Side-chain swaps in a minibinder against sarcosine oxidase subunit gamma

The target was bacterial sarcosine oxidase subunit gamma: MRASTIRKGSACVAETAANDIPVVSLTPCAPRGRINLRGDAGDPAFNEGVASVIGVGPPSQANTATSGSGGVILWLGPDEWLIEVAAAAESELAASLESTLSDLHAAVVVVGDAHITLALSGPKAVEVLAKGMTLDLDPDHFPAGCCARSLLAKAPVLLHRPSVDFLYEVTVTRSFADYISHWLRDAAVEYL

The starting binder was: SDEEAERLIELLEDAPESERTKYAEAAAKVMSKESKRELKEEMESEGVDMSVYAPLYEALRFVN

All structures and binding effects described here were predicted by computation, and none was measured.

The first candidate combined D2->K, M31->F and A54->P, and was predicted to be severely damaging. Binder D2 and M31 had both touched target M1, with D2 hydrogen-bonding to its backbone, while A54 in helix 4 had grazed target S121 and L167. Proline lacks the amide hydrogen that a helix needs and may have distorted this one, but the variant could not be placed reliably and no swap was isolated.

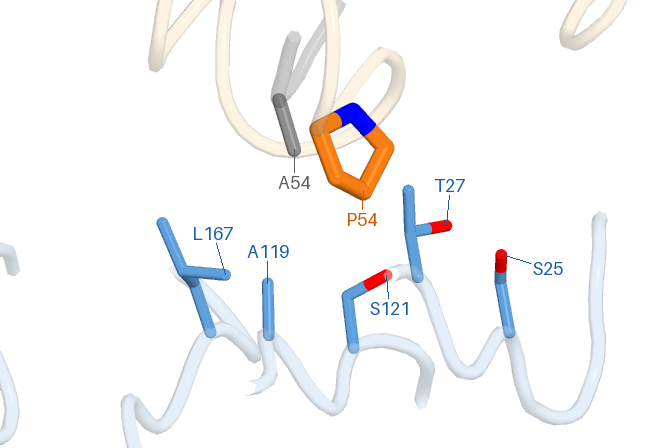
A54->P beside target S121 and L167, with the old side chain in gray, the new one in orange and target residues in blue. Each close-up shows one of several predicted models, with close polar atoms joined by dashes; the text follows the consensus of the predictions, so the two can differ.

With E13->L, L56->I and F62->L, the next candidate came out far behind the starting sequence in the prediction. E13 had formed a salt bridge with target R7, L56 had brushed target I6, and the F62 ring in helix 4 had rested against target R32, V72, E84 and V85. Leucine offers neither a charge nor a flat aromatic face, so either loss could have mattered, although no dependable complex emerged to distinguish them.

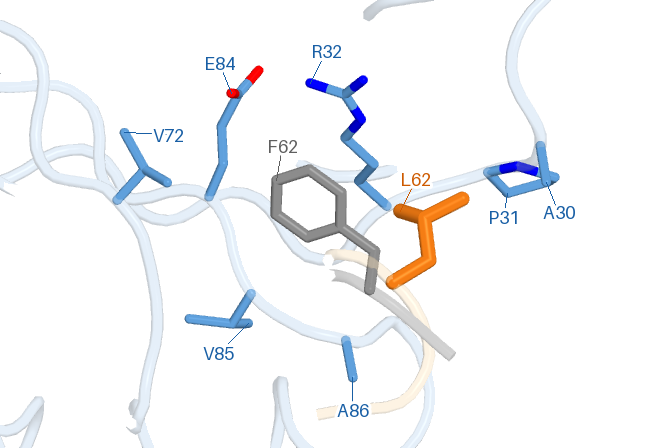
F62->L, overlaid on the parent's pose, near target R32, V72, E84 and V85.

The pair D2->E and E44->A was disfavored by the calculation. The longer acid at position 2 lost the hydrogen bond to target M1, and alanine in helix 3 hardly reached target S163 and V164, against which E44 had lain. Binder E46 also lost its salt bridge to target K8. New interactions with target R2 and S4 apparently did not compensate.

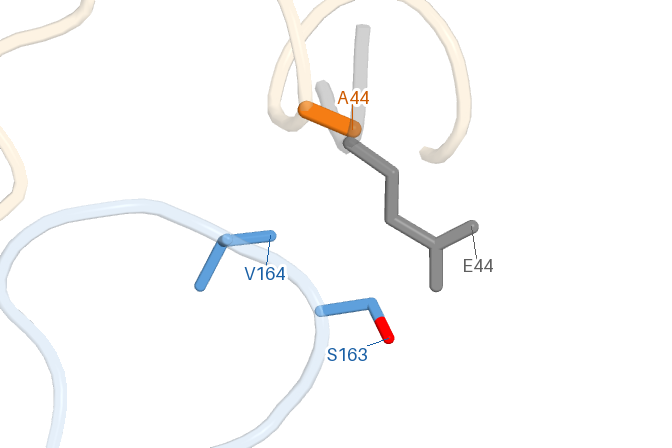
E44->A beside target S163 and V164.

Swapping M43->Y and Y53->M was predicted to impair binding greatly, leaving no trustworthy model of the complex. M43 had only skimmed target V164, whereas Y53 in helix 4 had lain against target I6 and R7 and hydrogen-bonded to the R7 backbone. Methionine lacks tyrosine's ring and hydroxyl, a plausible cause, though added bulk at position 43 could also have contributed.

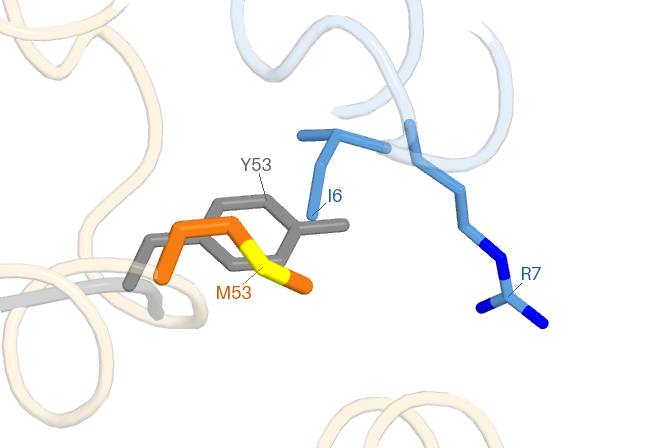
Y53->M, overlaid on the parent's pose, beside target I6 and R7.

A candidate carrying E13->N, D14->E and R61->Y was predicted to bind far more weakly. Both acids in helix 1 had paired with target R7, and binder R61 had bridged to target E169 despite sitting near the like charge of target R32. Tyrosine would relieve that repulsion but sacrifice the bridge, and asparagine would remove a charge facing R7. The binding geometry was too uncertain to apportion blame.

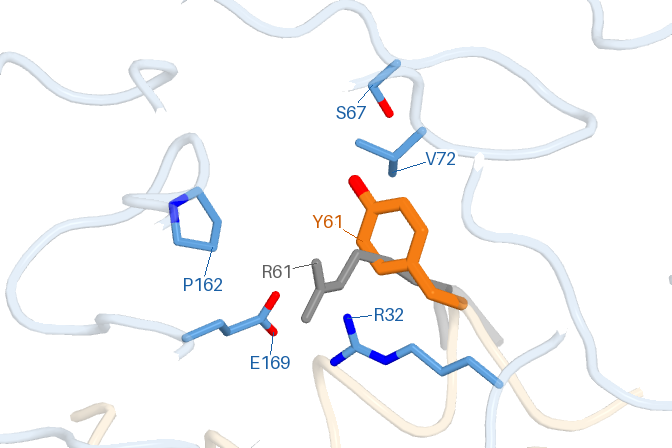
R61->Y, overlaid on the parent's pose, near target R32 and E169.

The calculation strongly disfavored Y57->R with E58->Y, both in helix 4. Y57 had covered a nonpolar patch of target P162, V164 and L167, while E58 had touched target C29, hydrogen-bonded to the A30 backbone and paired with R32. No reliable pose was obtained, but putting a charge on the nonpolar patch and withdrawing the acid from an arginine probably suited neither site.

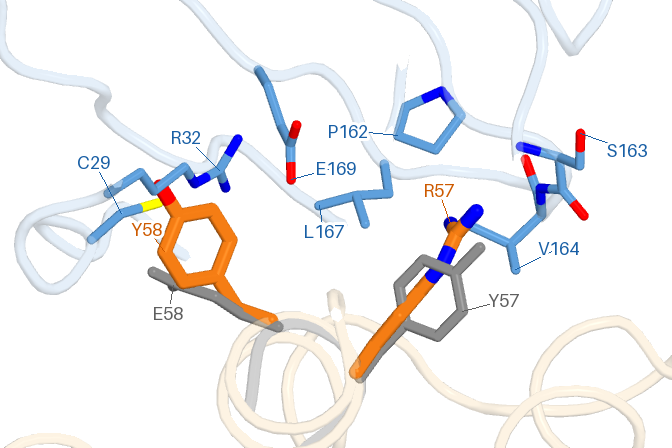
Y57->R and E58->Y, overlaid on the parent's pose, near target C29, R32, V164 and L167.

L39->F together with Y53->L fell far behind in the prediction and gave no credible complex. L39 in helix 3 had contacted target A3. Leucine at position 53 preserved hydrophobicity but, like methionine, lacked a side-chain group able to hydrogen-bond to the backbone of target R7. This again suggested a need for tyrosine, although the accompanying swap left room for doubt.

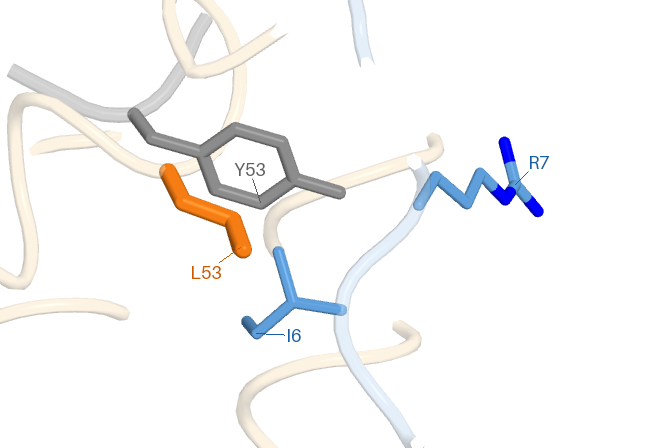
Y53->L, overlaid on the parent's pose, beside target I6 and R7.

V52->I and E58->D in helix 4 were together predicted to be advantageous. Neither residue at position 52 touched the target consistently. The shorter aspartate retained the interactions with target C29, A30 and R32, despite lying near the negative charge of target E169. Elsewhere, binder E17 settled against target S25 and T27, and P55 against T27, while the E46 bridge to target K8 disappeared. A closer fit along that strand may explain the gain, and both swaps were carried forward in the new parent sequence.

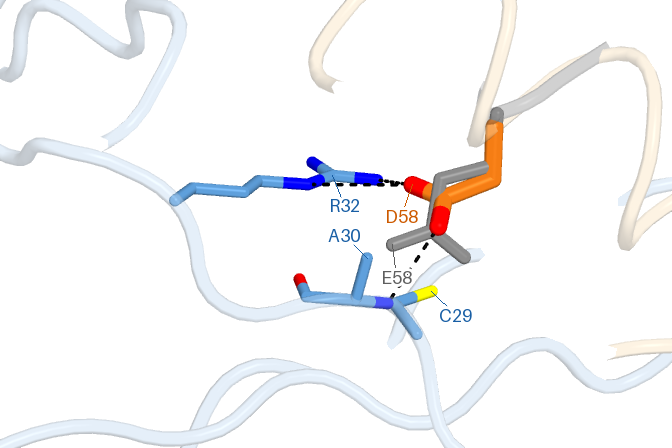
E58->D with target C29, A30 and R32.

On this background, S35->A and E38->Q in helix 3 were predicted to impair binding. Without the serine hydroxyl, position 35 lost its hydrogen bond to the backbone of target M1, while position 38 remained marginal to M1 as either acid or amide. Binder P55 also left target T27. The missing hydrogen bond was a likely, though unproven, cause.

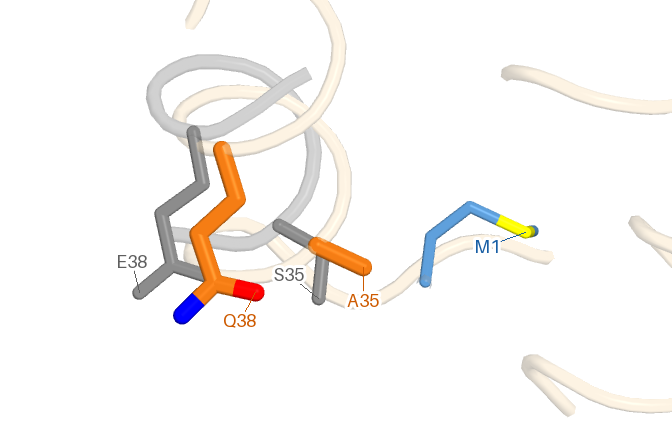
S35->A and E38->Q beside target M1.

The combination of Y57->L, D58->T and F62->W was predicted to be highly damaging. In the parent sequence these helix 4 residues had met target V164 and L167, bridged to target R32, and lain against target R32, E84 and V85, respectively. Threonine cannot form a salt bridge, leucine covers less surface than tyrosine, and tryptophan may have been too large. Without a dependable structure, these explanations could not be separated.

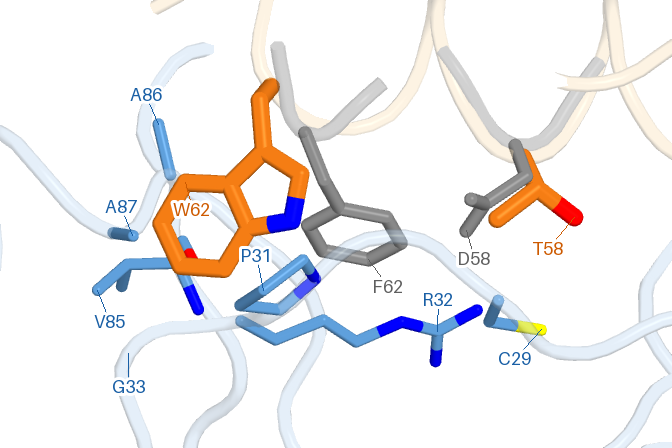
D58->T and F62->W, overlaid on the parent's pose, near target C29, R32 and V85.

The candidate with E13->A and S51->V was predicted to bind more tightly. Alanine in helix 1 gave up the salt bridge to target R7, which was evidently dispensable here, but still touched that residue and hydrogen-bonded to it through its own backbone. Valine in helix 4 exchanged a backbone hydrogen bond to target S25 for nonpolar contact with target V23 and V24. Binder loop residues G47 and D49 gained backbone-to-backbone hydrogen bonds with target G9 and R7, and E46 regained target K8, although P55 lost target T27. These additions plausibly outweighed the losses, and the candidate became the parent sequence.

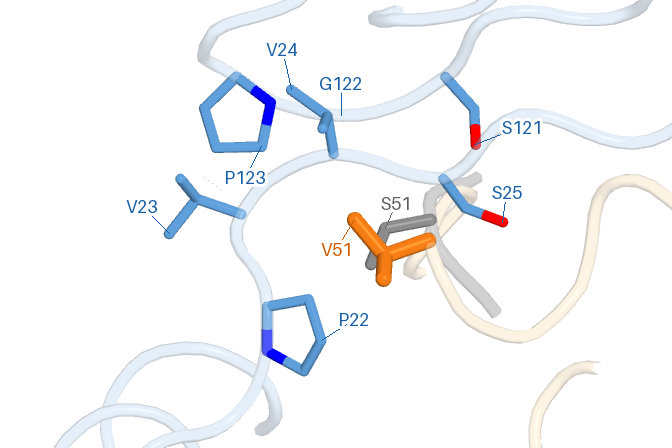
S51->V near target V23, V24 and S25.

Introducing I52->L and F62->N was heavily disfavored by the calculation, and the binder could not be positioned with confidence. I52 had only grazed target R7, but F62 had spread across target R32, G71, V72, E84, V85 and A86. A small polar amide could hardly cover that surface, making position 62 the likelier culprit.

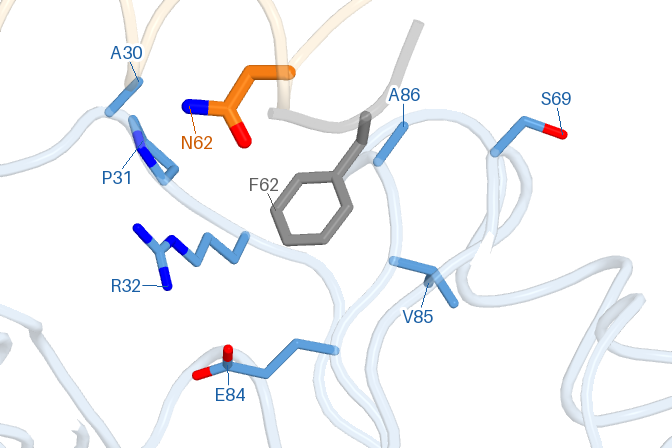
F62->N, overlaid on the parent's pose, near target R32, E84, V85 and A86.

A5->M with L39->F was predicted to be tolerated, scoring about level with the parent sequence. Methionine in helix 1 made no consistent target contact, while phenylalanine lay against target R2 and I6, where leucine had only brushed M1 and I6. Binder E17 and E38 gained salt bridges to target R185 and R2, and F62 lost target G71. The extra contacts brought no clear benefit, so neither swap was kept. Tolerance of F39 did, however, point to Y53->L as the earlier liability, albeit in a different background.

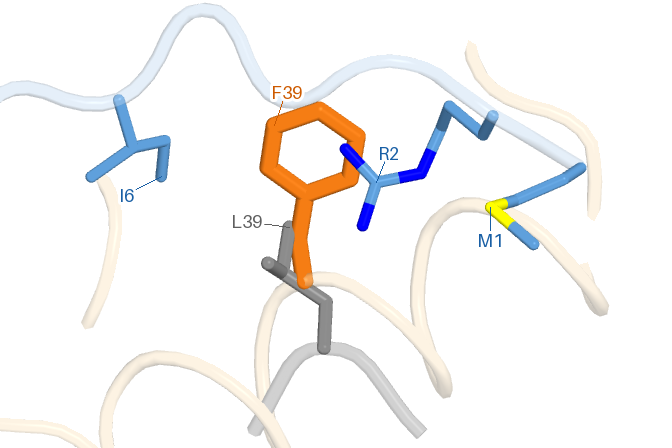
L39->F with target M1, R2 and I6.

The swaps A5->V, E25->W and E42->A came out ahead in the prediction. Valine firmed up a marginal contact with target M1, and tryptophan in helix 2 lay across target A30 and P31, where glutamate had scarcely reached A30. Alanine in helix 3 largely gave up contact with target A3. Binder P55 recovered target T27, while V51 lost target V23 and F62 lost target G71 and A86. Added nonpolar coverage may have driven the gain, though no swap was tested alone, and all three entered the parent sequence.

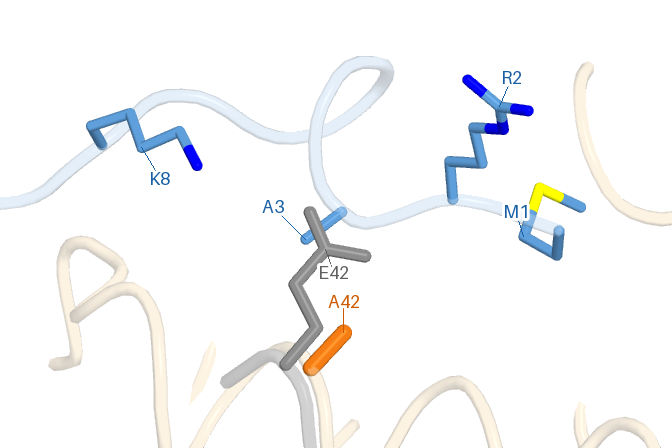
E42->A near target M1, R2, A3 and K8.

E6->V, E17->D and P55->T were jointly predicted to weaken binding drastically, with no reliable complex found. E6 had touched target M1, and P55 target T27. E17 in helix 2 had lain along target S25 and T27, hydrogen-bonding to S25 and the L26 backbone. Aspartate keeps the charge but may have been too short for those bonds, although the other swaps could equally have been responsible.

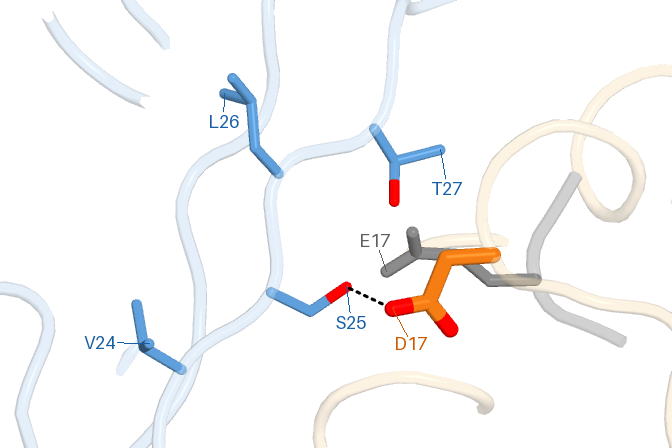
E17->D, overlaid on the parent's pose, beside target S25, L26 and T27.

The best design overall thus carried A5->V, E13->A, E25->W, E42->A, S51->V, V52->I and E58->D. It had a confidently modelled interface and was predicted to bind far better than the starting binder.

Its sequence was: SDEEVERLIELLADAPESERTKYAWAAAKVMSKESKRELKEAMESEGVDMVIYAPLYDALRFVN

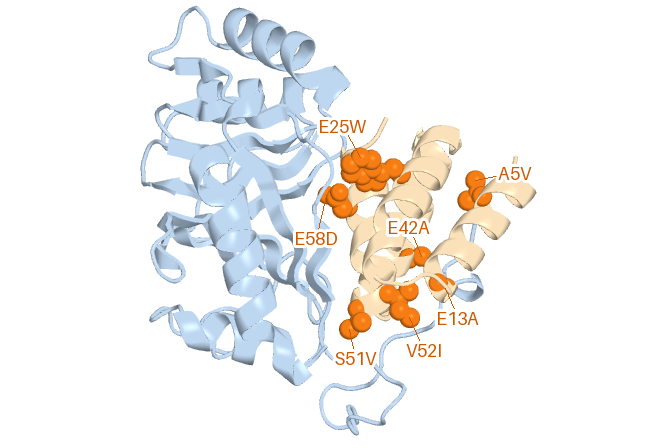
The final complex, with the target in pale blue, the binder in pale orange and side chains that differ from the start as orange spheres.

The predictions favored an interface built around binder helix 4: tyrosine at 53 against target I6 and R7, tyrosine at 57 with M50 over target V164 and L167, and phenylalanine at 62 against target R32, E84 and V85. They also favored an acid at 58 for target R32, arginine at 61 for target E169, glutamate at 17 for target S25 and L26, and backbone pairing of binder G47 and D49 with target G9 and R7. Around this core, nonpolar side chains at 5, 25 and 51 accompanied predicted gains by meeting target M1, A30 and P31, and P22 and V24, respectively. Since swaps always came in groups, the warnings remained inferences: avoid replacing the aromatics at 53, 57 and 62, neutralizing 58 or 61, shortening E17, trimming S35 or E44 to alanine, or placing proline at 54.